# Interface edits in a nanobody designed against polypeptide N-acetylgalactosaminyltransferase

The target was a polypeptide N-acetylgalactosaminyltransferase sequence from Chromadorea.

Target sequence: MKEVAFDQDKFYPAVEPPDEANGELKNMAAKKCVDTQFKGGSERFELRKCISEDASGGGEQNLRLSFWQDIRPKTRTMCFDVSTSTVRAPVVLFGCHGMKGNQEFRYRMSTKQLFHPVSNQCMDCDPERGEIFMNPCDHSKLSQKWEWQNLNEDVIRERHHKEVDL

Starting nanobody (numbered sequentially along the chain): QVQLVESGGGLVQPGGSLRLSCVDSRSLSRYPEVNWYRQAPGKERELVAALDLSGYTGYADSVKGRFTISRDNAKNTVYLQMRDLKPEDTAVYYCNLVGYSPADSSPWGQGTQVTVSS

A model of the two together, with the target as the first chain:
Amino acid sequence: MKEVAFDQDKFYPAVEPPDEANGELKNMAAKKCVDTQFKGGSERFELRKCISEDASGGGEQNLRLSFWQDIRPKTRTMCFDVSTSTVRAPVVLFGCHGMKGNQEFRYRMSTKQLFHPVSNQCMDCDPERGEIFMNPCDHSKLSQKWEWQNLNEDVIRERHHKEVDL
Amino acid sequence: QVQLVESGGGLVQPGGSLRLSCVDSRSLSRYPEVNWYRQAPGKERELVAALDLSGYTGYADSVKGRFTISRDNAKNTVYLQMRDLKPEDTAVYYCNLVGYSPADSSPWGQGTQVTVSS
């Protein structure tokens, strides 16, 4: 009998693994959405009126929390990046590298916080000014609570089932 | 000496056209996004066009339909084609090359002056 090697590894996936979340990312204190509206790399971006509530404004609010644990506008290859651990550290855009680090975010469904492991901080905002920045995590602060338009809870649980803060 | 160099500016009549160029000594493939900014006297610098590695483009509302950003990887050159120029387009134009981190990004050049005068 002749054994034949099975070549299952030649089969490349046609699509990348599913996102953990996508669409608008709304701040619960500001009642506004993250908008990378035409911000260049290394620039800060801000909160604006959510397009789903007022489509006349235009902007770039369709985001992805991707398989690589980064947050990126659907239409670009640029990722949210936090390069410092200081209070009110800026959140800016740099090219997506897929290697976590400064571009890694975890969405904590229980507290609705966006956690940045490398800096040990959570995404926060100034609701009046629409400014976005990082701060020490405080689950009592409404300004640190974020809702995704489309949250893929099963995907999050599967990828992070061993983590305490789901 | 390695520097980012913008060129192609000048004086043009309203309704005219110019094509700006931006050359860096290093390969453009190292920059996931290339941008054009402009700064008029007394105003803050503003982004006018962006192009990323996937070919997606973005434009400021004030220039949509009139400006086109492109890149020529073989010549390591970024272009901004400007058409139907207006006096409010008068500014110094800067290209901006963005890497995967602050250290990987190109420093700002001196820019190129565009003046639209009737």

All structures and binding outcomes described here came from prediction, and none was measured.

## 1. S101N/P102L/A103R

The CDR3 edits S101N/P102L/A103R were a large predicted setback relative to the starting template, which was retained. L102 lay against target F94 as proline had, N101 only grazed it as serine had, and position 103 still had no steady partner. Elsewhere, binder V98 lost its packing on F94, and binder E33 its hydrogen bond to the target G41 backbone. The loop may have shifted, but no single edit could be blamed.

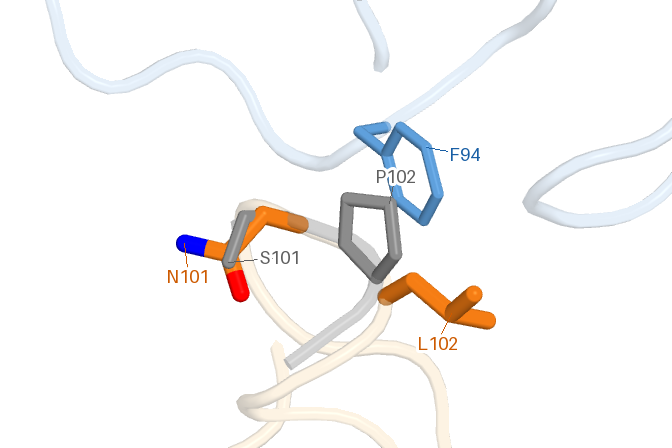
P102L and S101N beside target F94, with old side chains in gray, new ones in orange and target residues in blue. Dashes in these pictures mark polar contacts in a single prediction; only those that persist from model to model count as bonds in the text.

## 2. G58E/Y59L/S105N

The predicted affinity of the G58E/Y59L/S105N variant came out far behind the template's, and the edits were dropped. Binder G58 and Y59 in CDR2 had only brushed target F38, and S105 in CDR3 had brushed target F94. The variant could not be placed reliably on the target, a result that such marginal contacts did not explain.

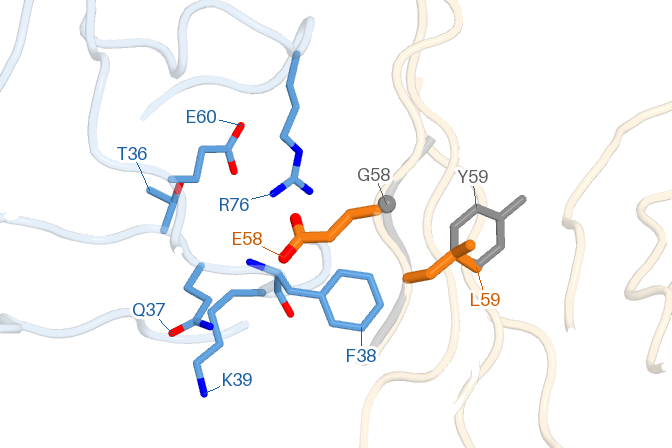
G58E and Y59L overlaid on the template's pose, near target F38, K39, E60 and R76.

## 3. Y100V

Adding Y100V to the binder was predicted to make binding much weaker. In the template, this CDR3 tyrosine rested on target G95, C96 and H97, whereas the valine variant had no dependable binding mode. A broad, flat ring can cover a stretch of backbone that a short, branched side chain probably cannot. Tyrosine was kept.

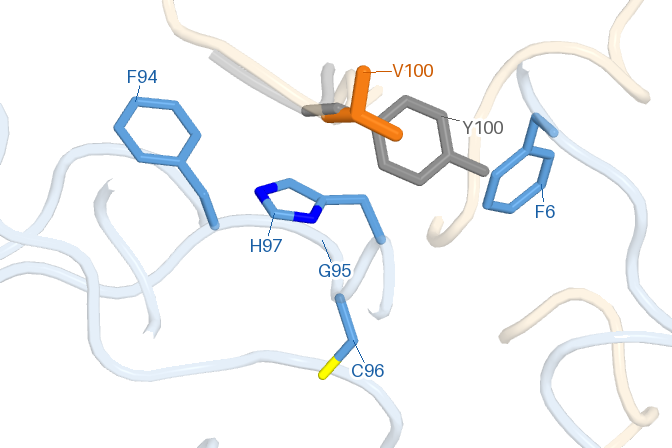
Y100V beside target F94, G95, C96 and H97.

## 4. G99L

For this binder, G99L severely hindered predicted binding and was rejected. G99 in CDR3 had formed a backbone-to-backbone hydrogen bond with target G95, and with leucine the placement of the binder became uncertain. That bond needs no side chain, but glycine adopts backbone angles that other residues find costly, and the loop may have depended on this freedom.

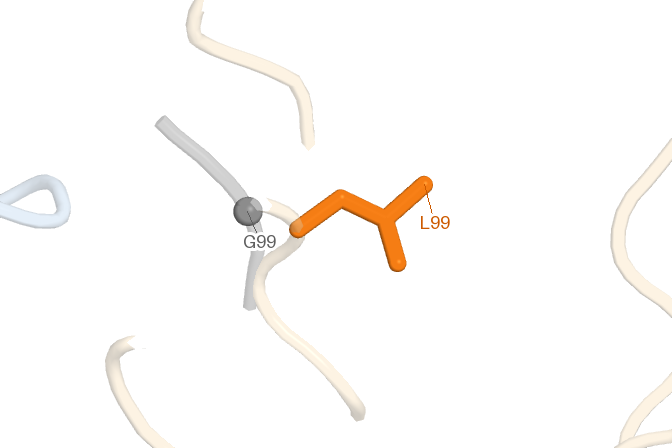
G99L overlaid on the template's pose, with no target residue near enough to be drawn.

## 5. E33F

E33F sharply weakened predicted affinity for the target and was discarded. The CDR1 glutamate had formed a salt bridge with target R76, hydrogen-bonded to the target G41 backbone and lain against target M78. No convincing complex emerged with phenylalanine. Its ring can supply neither the charge nor the hydrogen bond, which suggested that this site needed more than nonpolar contact.

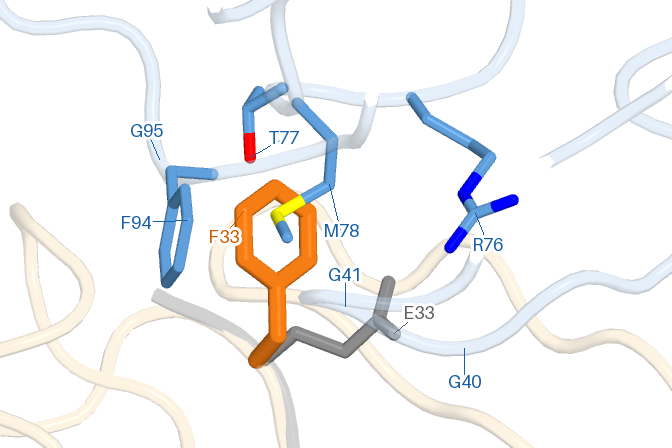
E33F overlaid on the template's pose, among target residues including G41, R76 and M78.

## 6. P102V

Grafting P102V onto the template left its predicted grip on the target about the same, and proline was retained. Valine sat against target F94 much as proline had, so a compact nonpolar side chain appeared sufficient here. Binder E33 lost its hydrogen bond to target G41, as in design 1, implying that this loss alone did not account for the earlier decline.

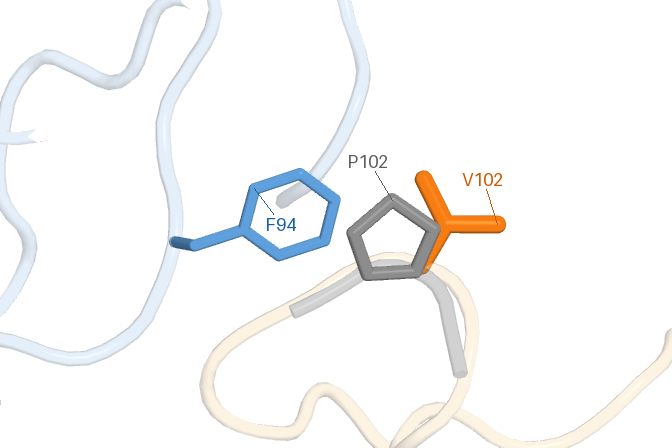
P102V beside target F94.

## 7. D52E

D52E, in CDR2, was a predicted improvement and became the new template. Aspartate had hydrogen-bonded to the backbone of target T77. Glutamate kept that bond, added hydrogen bonding to the T77 side chain and a salt bridge with target R76, and packed against R76 and target M78. Its extra methylene probably carried the same charge within reach of the arginine, which was now paired with both binder E33 and E52. Framework residue A60 lost its packing on target F38, but the gains apparently outweighed this.

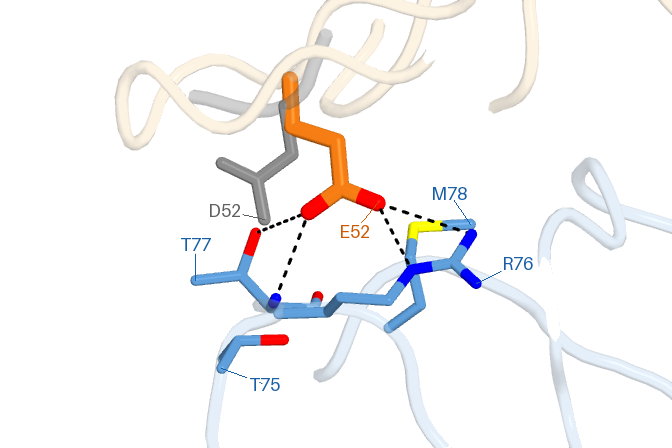
D52E beside target T75, R76, T77 and M78.

## 8. Y59R

The modelled affinity of the Y59R variant came out roughly even with the template's, and the edit was not adopted. Arginine, like tyrosine, only skimmed target F38, while neighboring binder A60 regained its contact with that ring. Tolerance of such different chemistry suggested that the side chain at position 59 contributed little to the interface.

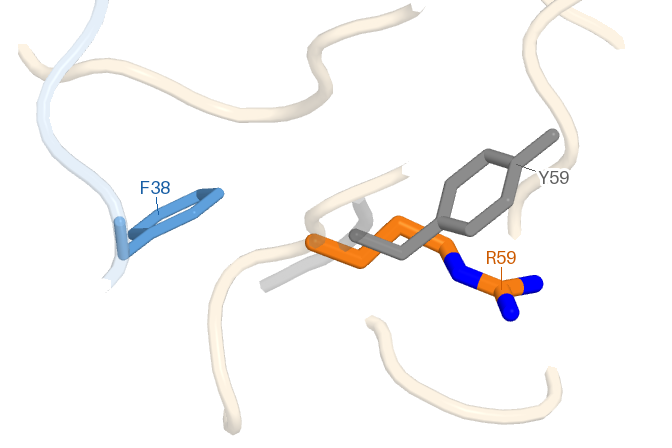
Y59R near target F38.

## 9. A50Y/S54G/S101G

Adding A50Y/S54G/S101G was expected to make binding tighter, and this design became the template. In CDR2, A50 had scarcely reached target F38, whereas Y50 packed against both F38 and target R76. An aromatic ring suits such neighbors, since it can lie against another ring or the flat end of an arginine.

S54G removed a faint contact with target T77, and G101 in CDR3 stayed at the edge of target F94. Binder Y56 also gained packing on T77, and binder A60 on F38. The new tyrosine was the most plausible source of the gain, although it was not tested apart from the glycines.

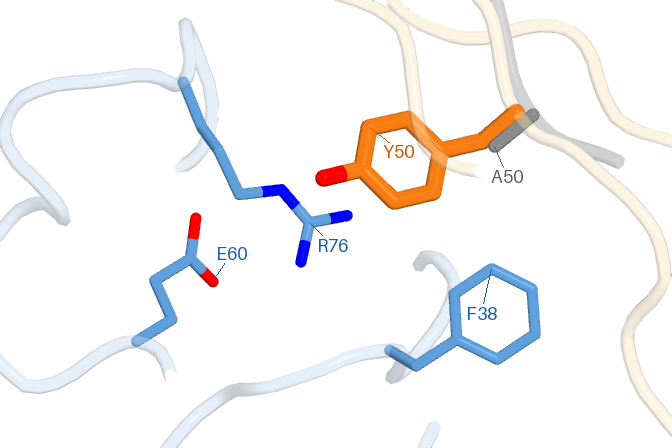
A50Y beside target F38, E60 and R76.

## 10. P32I

For this binder, P32I greatly hindered computed binding, and the template stood. The CDR1 proline had rested on target G95, and the isoleucine variant could not be positioned with confidence. Both residues are nonpolar, so shape was the likelier issue: proline restrains the backbone, and its compact ring may have fitted where a projecting branch did not.

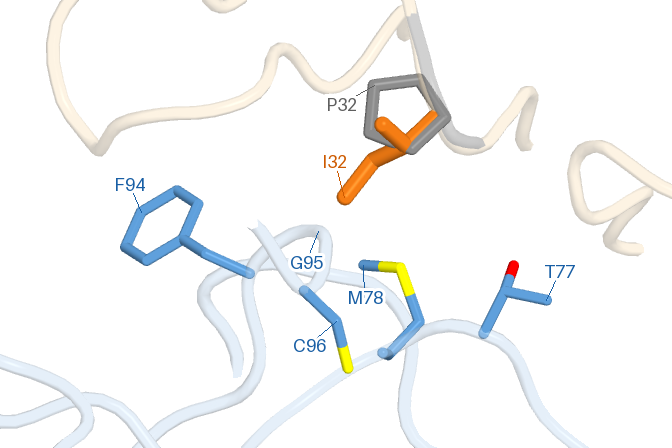
P32I overlaid on the template's pose, near target M78, F94, G95 and C96.

## 11. Y56F

Y56F left predicted affinity essentially as it was and was not carried forward. Phenylalanine covered target T75, R76 and T77 just as the CDR2 tyrosine had. The ring therefore appeared to provide the contact, with little help from the hydroxyl.

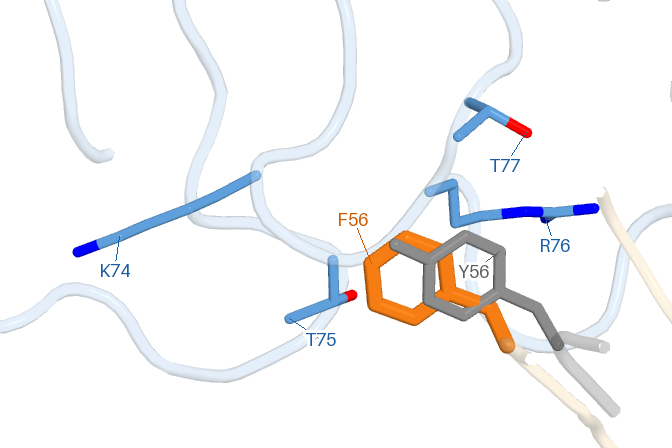
Y56F beside target K74, T75, R76 and T77.

## 12. E52W

Grafting E52W onto the template greatly loosened its predicted grip, so glutamate stayed. E52 had paired with target R76, hydrogen-bonded to target T77 and packed on R76 and M78. The tryptophan variant yielded no trustworthy complex. Position 52 had accommodated both aspartate and glutamate, and a bulky, uncharged indole probably suited neither the space nor its polar partners.

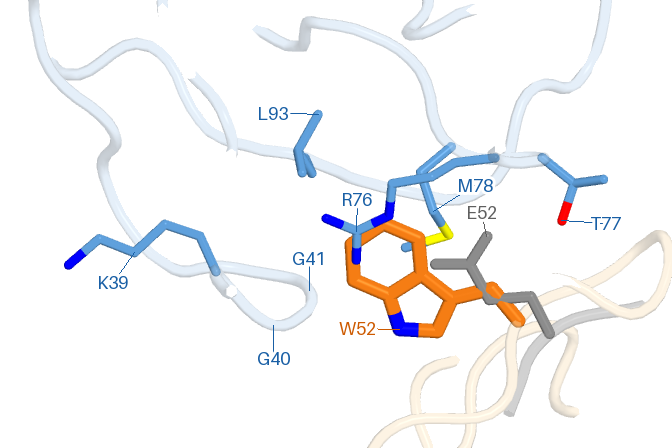
E52W overlaid on the template's pose, among target residues including R76, T77 and M78.

## 13. N35Y/Y59P/G99R

N35Y/Y59P/G99R amounted to a major predicted setback and was set aside. The binder adopted a different pose. Position 35 in CDR1, formerly just touching target G41, now hydrogen-bonded to target K74 and packed on target T75. P59 lost the slight contact with target F38, and R99 lacked the backbone bond to target G95. New contacts thus did not ensure a better complex. The result agreed with a need for glycine at 99, without isolating it.

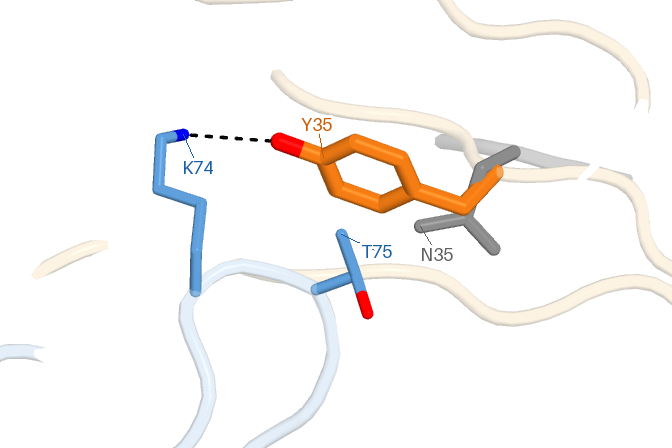
N35Y beside target K74 and T75, with the old binder overlaid on the new pose.

## 14. E52H/Y56I/Y100L

In predicted affinity, the E52H/Y56I/Y100L variant fell far behind the template and was not kept. No reliable arrangement with the target was found. The edits removed the carboxylate that bound target R76 and T77, the ring over target T75–T77 and the ring over target G95–H97. Single edits at 52 and 100 had already been costly, so the effect of Y56I could not be judged.

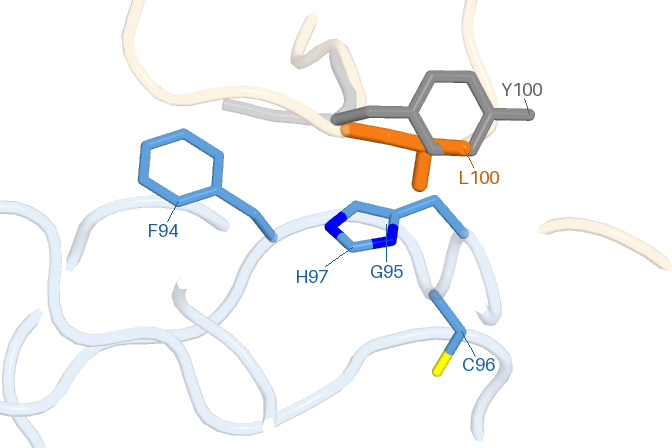
Y100L overlaid on the template's pose, beside target F94, G95, C96 and H97.

## 15. L53F/Y59D/Y100E

Adding L53F/Y59D/Y100E was predicted to make binding far weaker, and the template was unchanged. L53 in CDR2 had hydrogen-bonded through its backbone to target T77, Y59 had grazed target F38, and Y100 had covered target G95–H97. The variant's binding mode was unresolved. Given design 3, losing the ring at 100 may have been enough, though the other edits could have contributed.

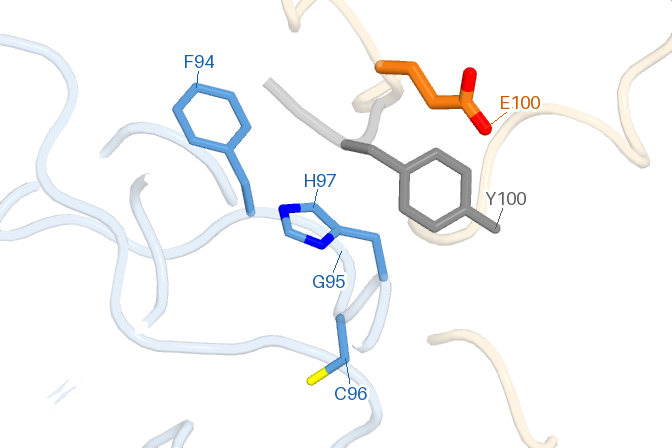
Y100E overlaid on the template's pose, beside target F94, G95, C96 and H97.

## 16. L53S/G58Q/P102I

For this binder, L53S/G58Q/P102I strongly hindered modelled binding and was rejected. In the template, the L53 backbone bonded to target T77, G58 lay at the margin of target F38, and P102 packed on target S83 and F94. The variant had no well-defined position on the target, and these contacts did not reveal why. As in design 2, G58 had been replaced, hinting at limited room there, but neither design isolated that change.

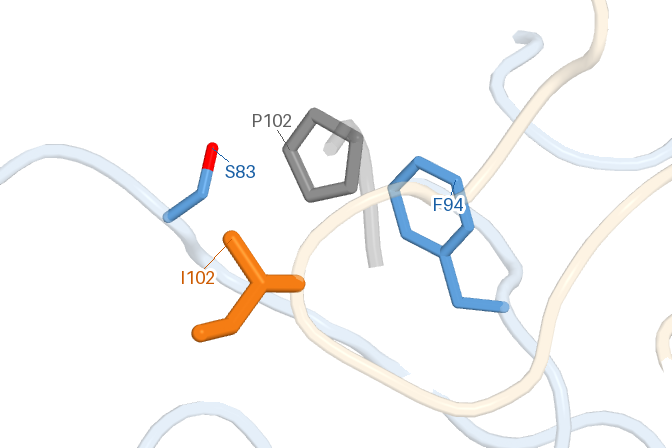
P102I overlaid on the template's pose, beside target S83 and F94.

## 17. N35P/Y50D/Y56N

N35P/Y50D/Y56N weakened predicted affinity severely and was not taken forward. No credible complex was obtained. Small polar residues replaced both rings that had packed on target R76, presumably also sacrificing the contact of Y50 with target F38 and of Y56 with target T75 and T77. N35 had only brushed target G41, but proline there could have distorted the binder's own strand. These effects could not be separated.

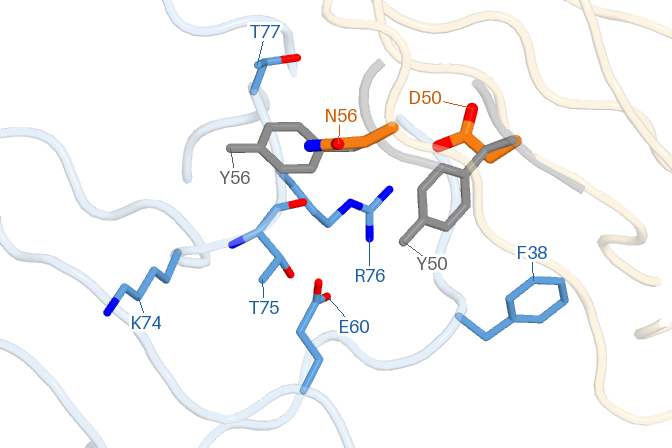
Y50D and Y56N overlaid on the template's pose, near target F38, T75, R76 and T77.

## 18. Y56F/G99S/P102Y

Grafting Y56F/G99S/P102Y onto the template loosened its predicted grip drastically, and the edits were dropped. The variant could not be docked with any certainty. Y56F alone had preserved packing on target T75–T77, which pointed to the CDR3 edits. Serine may have disturbed the backbone bond from position 99 to target G95, or tyrosine may have been too large for proline's place against target S83 and F94.

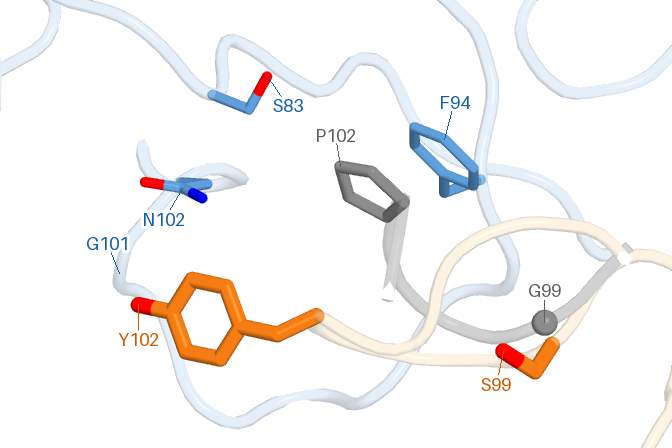
P102Y and G99S overlaid on the template's pose, near target residues including S83 and F94.

## Final design

Design 9 was the best overall, carrying A50Y/D52E/S54G/S101G relative to the start. Its interface was predicted with confidence, and its computed binding was far better than that of the starting nanobody.

Final sequence: QVQLVESGGGLVQPGGSLRLSCVDSRSLSRYPEVNWYRQAPGKERELVAYLELGGYTGYADSVKGRFTISRDNAKNTVYLQMRDLKPEDTAVYYCNLVGYGPADSSPWGQGTQVTVSS

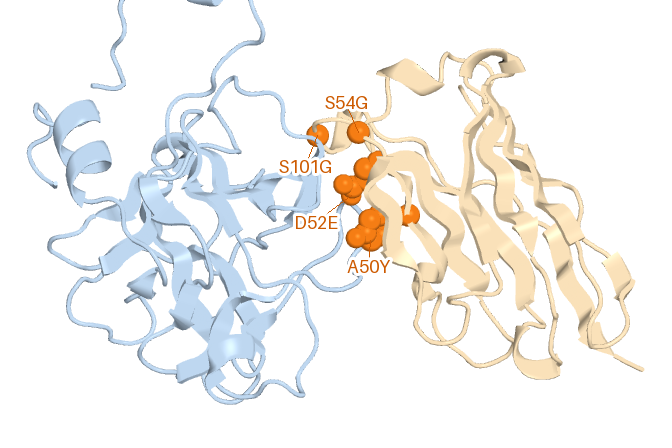
The whole final complex, with the target in pale blue, the binder in pale orange and side chains that differ from the start as orange spheres.

## What the predictions favored

Around target R76, the predictions favored acidic side chains at binder positions 33 and 52, with glutamate preferred over aspartate at 52. Aromatic rings completed this patch: Y50 against target F38 and R76, introduced alongside two glycines, and either tyrosine or phenylalanine at 56 over target T75–T77.

Along target F94–H97, they favored proline at binder position 32, glycine at 99 for the backbone bond to G95, tyrosine at 100, and a compact nonpolar residue such as proline or valine at 102. Binder Y37 against target E43, L47 against F38 and K39, A60 against F38, and V98 against G41 and F94 also formed part of the interface but were never varied.

The changes to avoid were bulky aromatics in place of either glutamate, substitution of P32 or G99, and loss of the ring at 100. Peripheral position 59 tolerated arginine without predicted benefit, and replacing G58 remained suspect but unproven as a cause of weaker predicted binding.